Engineer: We're designing a binder for phospholipase A2 from Iguania. What are the two sequences?

Analyst: The target, possibly one domain of the full protein, is: MTNKIALFEYTSYGCHCGLGGRGQPRDATDRCCFTHDCCYGKLKDCKTTTDKYKYTIKDGVITCGEGTSCEKQICECDKAAALCFKDNLKTYDEKYRFYLDTQCNEKPPSC
The starting design, a 70-residue minibinder, is: NFIEFMLRDMRKKLLPADFAQYRRILMAARRMMREVRAEGGAYAEEDLRMLRDYARDAYAAFKRYVKAHQ

Predicted starting complex, target first:
């Protein structure tokens, strides 16, 4: 339960953090989400939002555990996003929390 | 409850598409609060506090948006 709550900070951030995605990313944190969306997009035969995977965290390091090919790849996408969020916390901006989709009207970049 | 109050206020002041987005946010928080209460556990009170804070922060963002676009 706590892991779900900890990720809530990024569920509605900018134009790409959360369900769906539109427009240009607002900042580095939003680009983390754009890249994560692209990562999931490469996994066409996987249930990226519902398939569960095993992982461990030791000293802040995420290690993906055993599982199906899909589960391992989904885990690696999420691990990369978590590291990206950590690397960009310095520029996290509260004004992008709960950002409205109607403000995201640009052509999105290519993955 | 406070989520119902927030939703009524948002519906009055937002265009339908913008309201729908905030509604999804608040309904997800409410759903997760129900799950946390049903499951319980050592972290339940902290999880509920964080979910209430999340809902409050969404409402604050809504108020800032409306003020900026009056």
């Amino acid at each position: 339960m706590t892991n779900k709550i900890a990720l809530f900070e990024y569920t509605s951030y900018g134009c790409h953090c959360g369900l769906g995605g539109r427009g240009q990313p607002r900042d580095a944190t939003d680009r983390c989400c754009f890249t994560h969306d692209c990562c999931y997009g490469k996994l066409k035969d996987c249930k990226t939002t519902t398939d569960k995977y095993k992982y461990t965290i030791k000293d802040g390091v995420i290690t993906c555990g055993e599982g199906t090919s899909c589960e391992k790849q989904i885990c690696e996408c999420d691990k990369a996003a978590a590291l990206c969020f950590k690397d960009n916390l310095k520029t996290y901006d509260e004004k992008y929390r709960f950002y409205l989709d109607t403000q995201c009207n640009e052509k999105p970049p290519s993955c | 409850n406070f989520i119902e109050f927030m939703l009524r206020d948002m519906r009055k002041k937002l265009l339908p598409a913008d309201f729908a987005q905030y509604r999804r946010i608040l309904m997800a928080a409410r759903r997760m609060m129900r799950e946390v209460r049903a499951e319980g556990g050592a972290y339940a009170e902290e999880d509920l506090r964080m979910l209430r804070d999340y809902a409050r922060d969404a409402y604050a963002a809504f108020k800032r948006y409306v003020k900026a676009h009056q």

Engineer: Where does the binder sit?

Analyst: Its helices 2 and 3 lie against two parts of the target: an N-terminal stretch with Ile5, Phe8, Thr11 and Ser12, and a later segment running from Arg97 to Thr102. Much of that surface is greasy, with Ile5, Phe8, Phe98 and Leu100 prominent, but Arg97 and Asp101 add charge. Structures and binding changes alike come from a prediction model; nothing here was measured in a lab.

Engineer: The first step combines Y54V/D57W, both on helix 3. How does it fare?

Analyst: It is predicted to be strongly deleterious, so the baseline stays. Tyr54 packs against target Phe8 and Phe98 and hydrogen-bonds to target Thr11, while Asp57 forms a salt bridge with target Arg97. The model can't place the double variant reliably, so it shows no replacement contacts. Losing an aromatic ring and a negative charge together is a likely reason, though the two can't be separated.

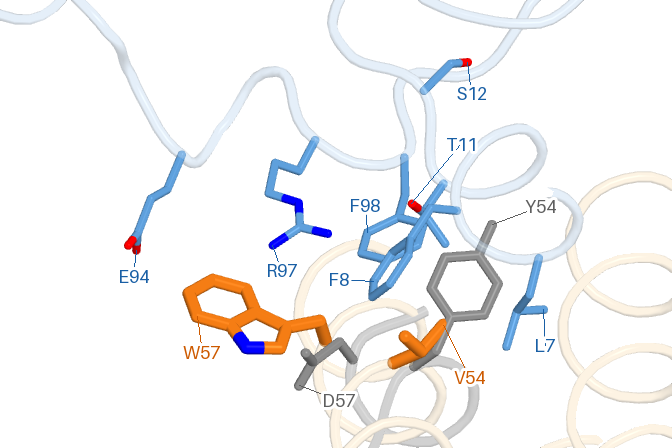
Y54V and D57W near target Phe8, Thr11, Arg97 and Phe98, with the old side chains in gray, the new in orange and the target in blue. Throughout, dashed lines are the polar contacts of just the one model drawn; the discussion ignores those that don't recur across predictions.

Engineer: Next is I25V/A58M, one edit on each helix, both beside target Phe98.

Analyst: Predicted affinity is lower, and the edits are dropped. Val25 loses Ile25's packing on Phe98 and only grazes target Phe8 and Ser12. Met58 still reaches Phe98, and Tyr22 gains contact there, yet this doesn't compensate. Valine's shorter side chain may leave a gap, but Met58 could also contribute.

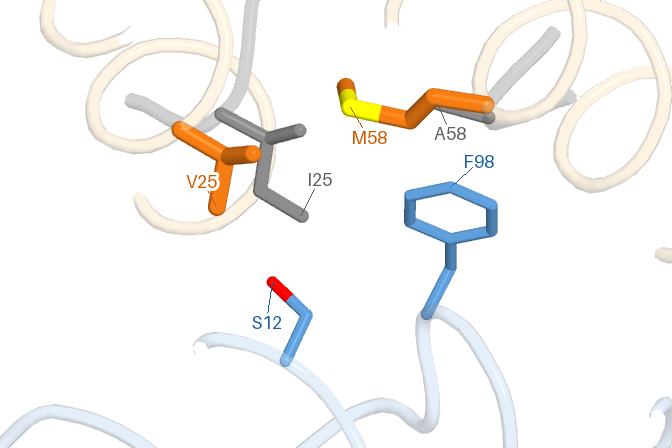
I25V and A58M beside target Ser12 and Phe98.

Engineer: What about A28S/D47N? Residue 28 is on helix 2 and residue 47 on helix 3.

Analyst: This pair is computed to be favorable and becomes the baseline. Residue 28 has no steady target contact before or after. Residue 47 packs on target Ile5 either way, but asparagine removes a negative charge. A neutral side chain may suit greasy Ile5 better, although the serine could share the credit.

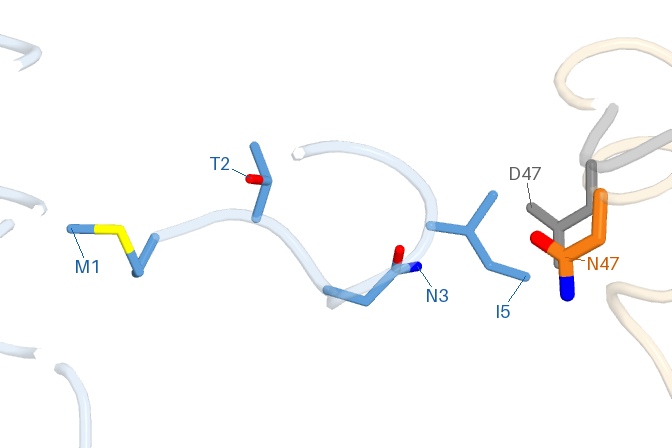
D47N near target Met1, Thr2, Asn3 and Ile5.

Engineer: Then Y22V/M50V, which puts valine at two contact positions.

Analyst: It is predicted to be highly deleterious, so neither edit is kept. Tyr22 packs on target Phe98 and Leu100, whereas Val22 only brushes Leu100. Met50 packs on target Ile5, and Val50 loses that contact. New contacts from Gln21, Phe62 and Tyr65 don't make up for it. The likeliest reason is lost greasy surface at both ends, with the shares unknown.

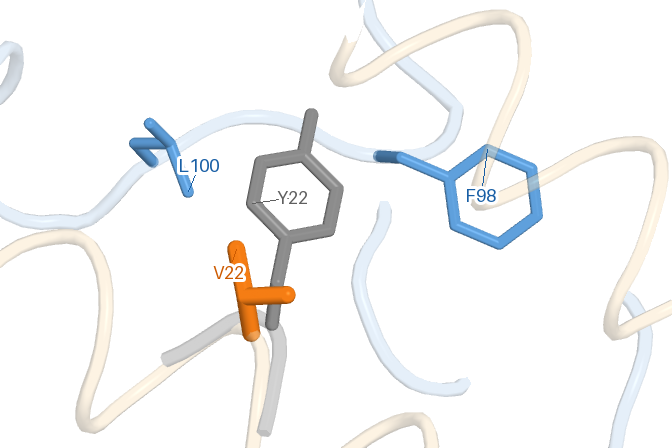
Y22V near target Phe98 and Leu100.

Engineer: R31N/R64K changes two arginines at the edge of the interface. Does it matter?

Analyst: Yes, the step is computed to be unfavorable, and the baseline is unchanged. Arg31 has no steady target contact, and Arg64 has only a slight touch on target Glu94, which Lys64 loses. Meanwhile, Ile25, Ser28 and Ala29 gain packing. The contacts don't explain the drop.

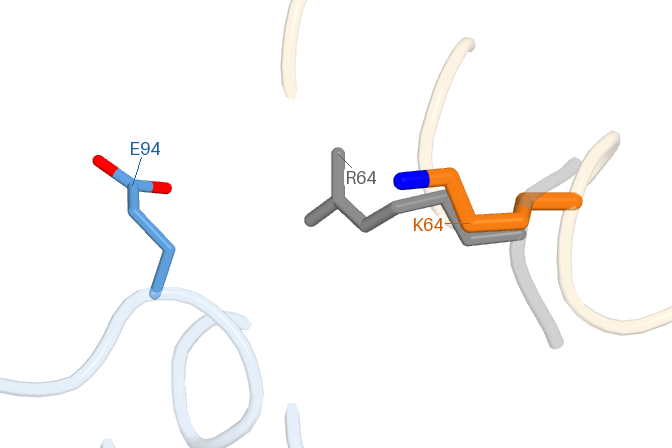
R64K near target Glu94.

Engineer: Now Y43D/A61V, both on helix 3. Residue 61 faces target Phe98; residue 43 touches nothing steadily.

Analyst: The pair is predicted to be beneficial and is carried forward. Val61 keeps the packing on Phe98 with a somewhat larger greasy side chain, a plausible gain. Asp43 still makes no steady contact. Elsewhere, Gln21 and Arg24 now engage target Asp101, the latter through a salt bridge, and Tyr54 adds a hydrogen bond to target Ser12. Tyr22 loses Leu100. Neither edit can claim the improvement alone.

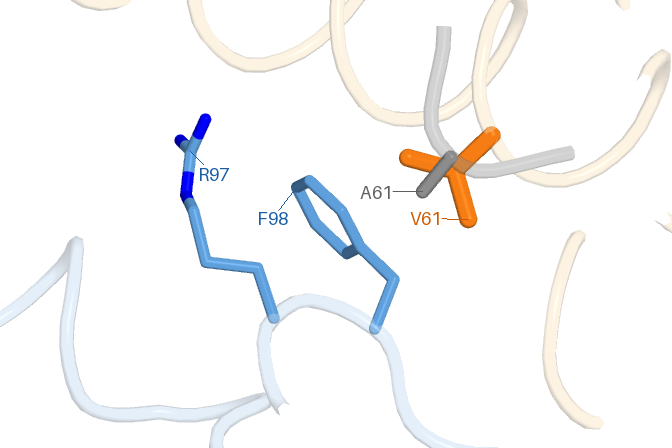
A61V near target Arg97 and Phe98.

Engineer: N47V/Y65F trims polarity at both positions. What happens?

Analyst: Predicted affinity is much lower, so both edits are rejected. Val47 loses Asn47's contact with target Ile5. Phe65 still packs on target Leu100, but without tyrosine's hydroxyl it loses the hydrogen bond to the backbone of target Phe98. That lost bond is a reasonable suspect, alongside the loss at 47.

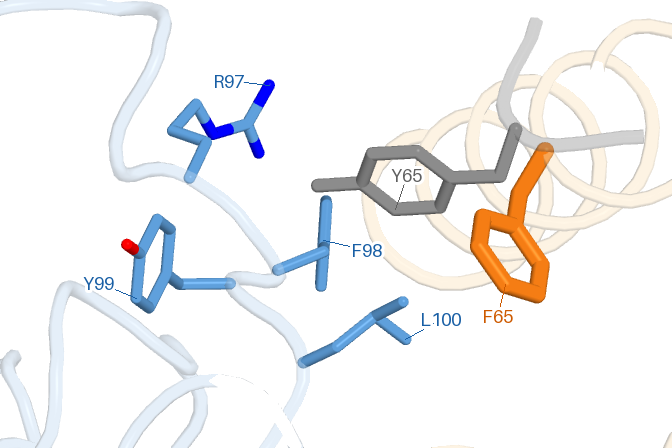
Y65F near target Arg97, Phe98, Tyr99 and Leu100.

Engineer: N47F/D57T tries a large aromatic at 47 and a small, neutral side chain at 57.

Analyst: The combination is predicted to be deleterious, and the baseline holds. Phe47 makes only slight contact with target Thr2 and Ile5. Thr57 keeps some packing on target Phe98 but, being uncharged, cannot keep the salt bridge with target Arg97. That missing charge pair probably hurts, though Phe47 may add to the loss.

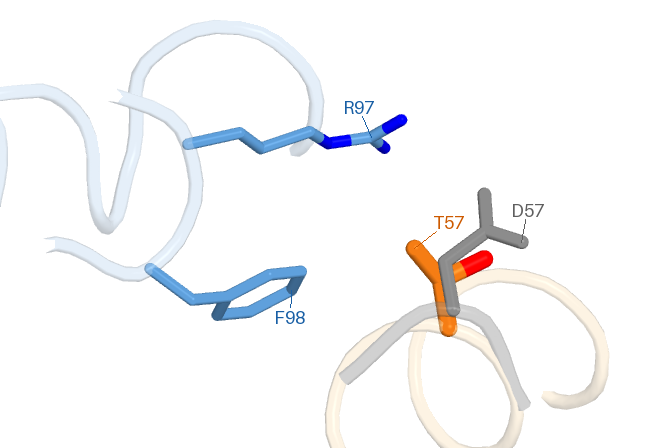
D57T near target Arg97 and Phe98.

Engineer: R24K/V61Y keeps the positive charge at 24 and puts a bulky ring at 61. Does either help?

Analyst: Together they are computed to be strongly unfavorable and are discarded. Lys24 gives up Arg24's salt bridge with target Asp101 and packs on target Leu19 instead. Tyr61 still packs on target Phe98, but hydrogen bonds from Asp18, Gln21 and Tyr65 vanish. Tyrosine's bulk may disturb the fit, although the change at 24 is an equally open explanation.

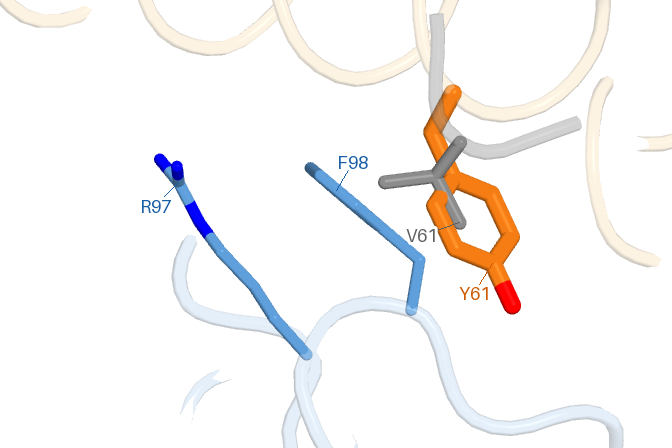
V61Y near target Arg97 and Phe98.

Engineer: A58M/V61D brings methionine back at 58 and puts a charge at 61.

Analyst: Predicted affinity drops sharply, and the baseline remains. Both new side chains still touch target Phe98, so contact alone isn't enough. Hydrogen bonds from Gln21 and Tyr65 disappear, as does Phe62's packing on target Leu100. A negative charge against a greasy phenylalanine is a poor match, which may be part of the cause.

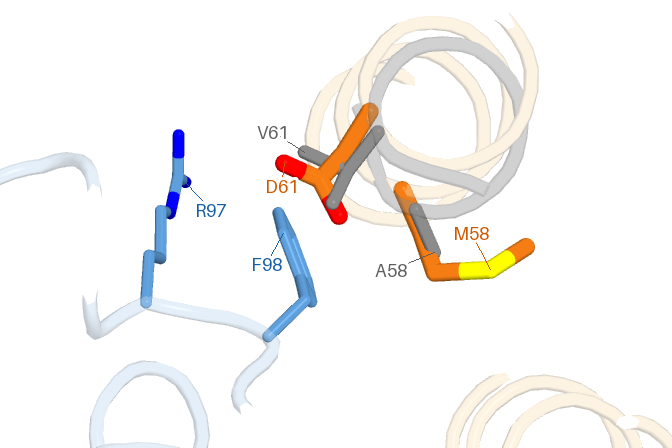
V61D and A58M near target Arg97 and Phe98.

Engineer: M32W/A58L enlarges a side chain on each helix. Is there room?

Analyst: The step is predicted to be deleterious, and nothing carries over. Trp32 keeps Met32's packing on target Phe8 and adds target Thr11; Leu58 stays on target Phe98. However, Gln21 loses its hydrogen bond to the side chain of target Asp101, and Asp57 loses its packing on Phe98. The added bulk may shift the fit, but which edit is responsible is unclear.

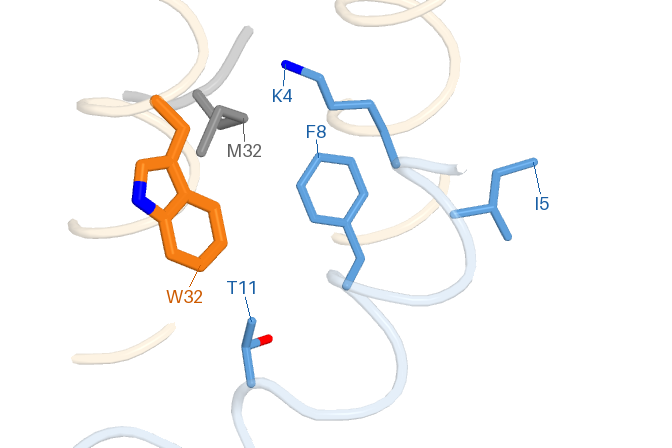
M32W near target Lys4, Ile5, Phe8 and Thr11.

Engineer: S28T/A58V makes smaller increases in size.

Analyst: Even so, it is computed to be highly unfavorable. The baseline's Ser28 packs on target Phe8 and Ala58 on target Phe98, but the variant has no reliable predicted placement, so its contacts can't be read. Crowding is possible at either position.

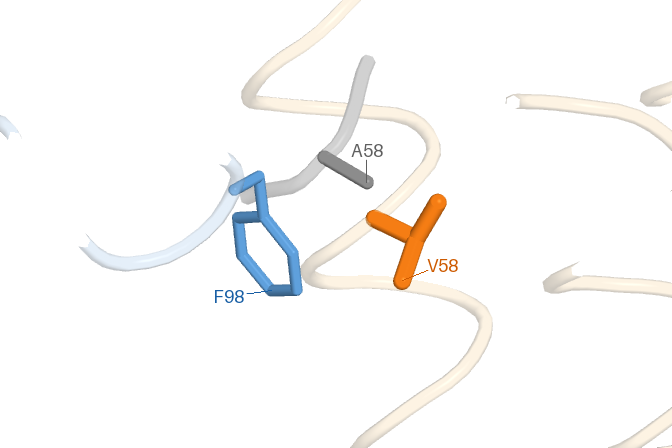
A58V beside target Phe98.

Engineer: N47E/D57E places glutamate at both positions. Lys4 and Arg97 of the target are nearby.

Analyst: Predicted affinity is nonetheless lower, and the edits are left out. Glu47 swaps packing on target Ile5 for a salt bridge with target Lys4. Glu57 preserves both the salt bridge with Arg97 and the packing on target Phe98. Losing greasy contact at 47 may cost more than the new charge pair returns, but glutamate's extra length at 57 could matter too.

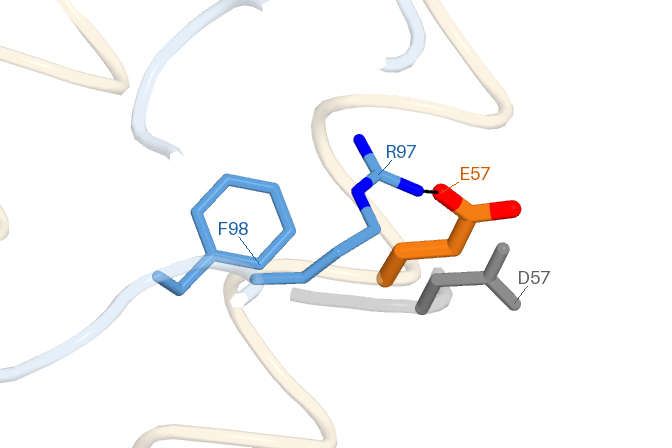
D57E near target Arg97 and Phe98.

Engineer: A17L/I25E adds a greasy side chain at 17 and a charged one at 25. How do they score?

Analyst: They are predicted to be severely deleterious and go no further. Leu17 packs on target Thr102, where Ala17 made only slight contact. Glu25 trades packing on target Phe98 for a hydrogen bond to target Ser12, while the polar links from Gln21, Arg24 and Tyr54 are lost. Replacing a greasy side chain with a charged one beside Phe98 is the likelier problem, though Leu17 isn't cleared.

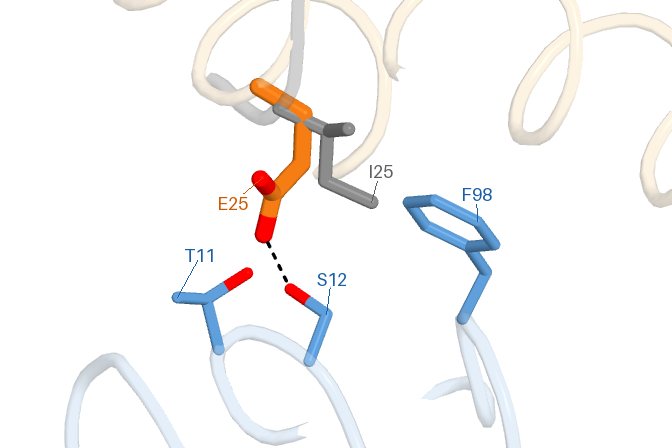
I25E near target Thr11, Ser12 and Phe98.

Engineer: Q21F/Y54W puts larger aromatics at two well-connected positions.

Analyst: This is computed to be strongly unfavorable, leaving the baseline in place. Gln21 hydrogen-bonds to target Asp101 and to the backbone of target Tyr99; phenylalanine's side chain cannot. Tyr54 packs on target Phe8, Glu9 and Phe98 and hydrogen-bonds to Thr11 and Ser12. The variant's placement is unreliable, so the lost polarity at 21 and added bulk at 54 remain joint suspects.

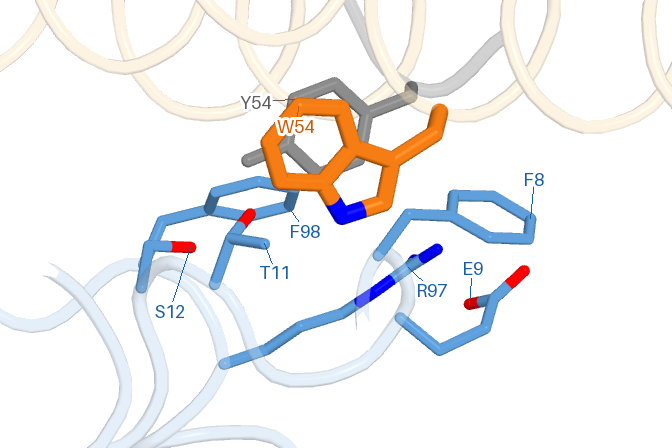
Y54W near target Phe8, Thr11, Ser12 and Phe98.

Engineer: D57M/A58M sets two methionines side by side.

Analyst: Predicted affinity is far lower, and both are refused. Met57 has no charge to pair with target Arg97, a probable contributor. Ala58 packs on target Phe98 in the baseline, but the variant isn't placed reliably enough to say what Met58 does.

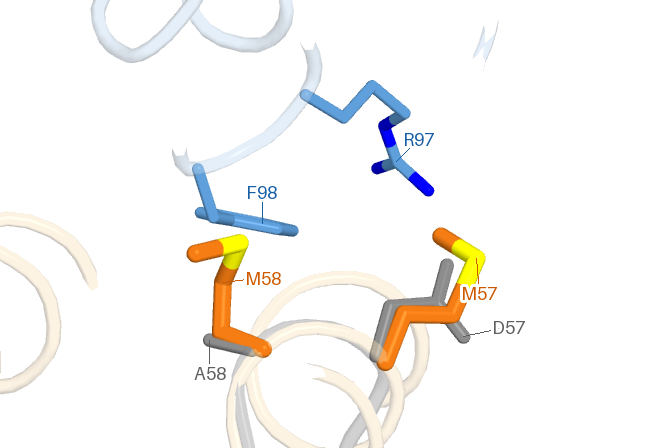
D57M and A58M laid onto the earlier design's pose, near target Arg97 and Phe98.

Engineer: D18E/L51M is gentler: the charge stays at 18, and 51 remains greasy.

Analyst: It is still predicted to be deleterious, so the baseline stands. Glu18 packs on target Leu100 but loses Asp18's hydrogen bond to target Thr102. Met51 keeps target Ile5 and Phe8. Tyr65 also loses its hydrogen bond to the Phe98 backbone. Fewer polar links may explain the drop, without singling out one edit.

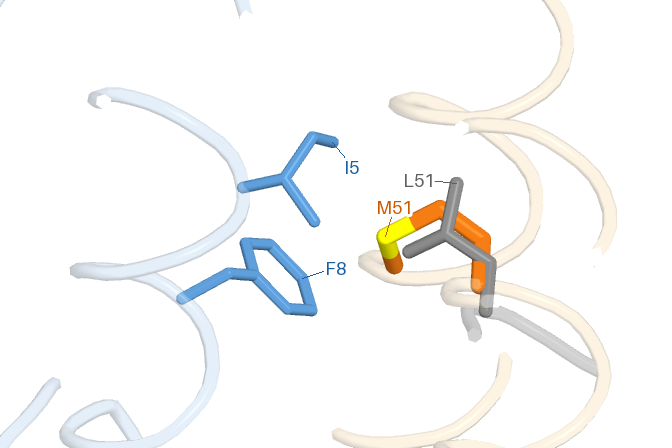
L51M near target Ile5 and Phe8.

Engineer: Y22F/Y54F removes a hydroxyl from each tyrosine. Residue 22 has no steady contact in the current baseline.

Analyst: The step is predicted to be beneficial and sets a new baseline. Phe54 keeps target Phe8 and Phe98 but gives up the hydrogen bonds to Thr11 and Ser12. Phe22 still lacks steady contact. Ile25 gains Ser12, and Glu39 gains target Met1, while Asp18 loses its bond to Thr102. An aromatic ring in a greasy pocket may matter more at 54 than those hydrogen bonds, but Y22F could also contribute.

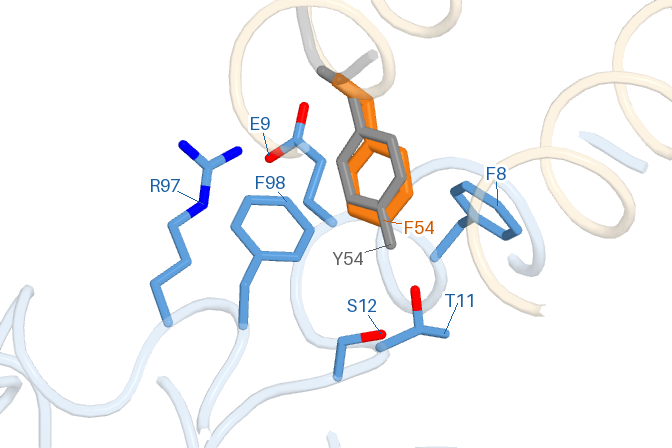
Y54F near target Phe8, Thr11, Ser12 and Phe98.

Engineer: That was the last step. Which design is best overall?

Analyst: This last one, with A28S, D47N, Y43D, A61V, Y22F and Y54F. Its predicted affinity is far higher than the starting design's, and its interface is modelled with confidence. Its sequence is: NFIEFMLRDMRKKLLPADFAQFRRILMSARRMMREVRAEGGADAEENLRMLRDFARDAYAVFKRYVKAHQ

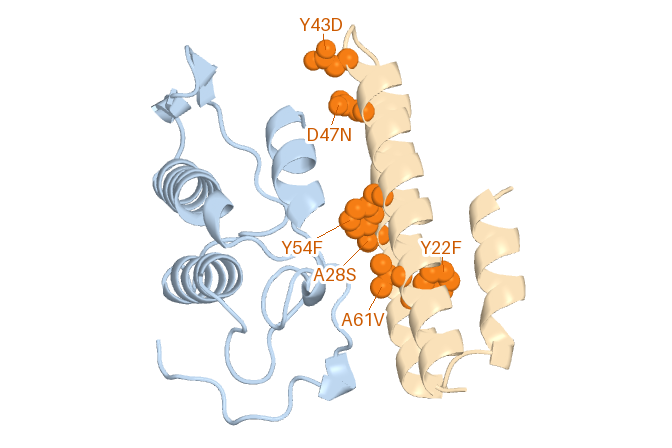
The whole final complex, with the target in pale blue, the binder in pale orange and the side chains that differ from the start as orange spheres.

Engineer: What does this target want from a binder?

Analyst: The predictions favor a greasy core with a few well-placed polar partners. Around target Phe98, they favor isoleucine at 25, alanine at 58 and valine at 61; every larger side chain tried at 58 came with a loss, always alongside another edit. At 54, phenylalanine appears in the best design, while valine and tryptophan appear in poor ones. Met32, Met50 and Leu51 cover target Ile5 and Phe8, and asparagine at 47 does better than the valine, phenylalanine or glutamate steps.

For the polar partners, keep Asp57 for target Arg97, Arg24 and Gln21 for target Asp101, and Tyr65 for the Phe98 backbone. Avoid charge at 25 or 61, and avoid giving up the charge at 57. Matching charge isn't sufficient, though: the steps with D57E and R24K also lose ground. Since every step paired two edits, these are leads to test singly, not settled rules.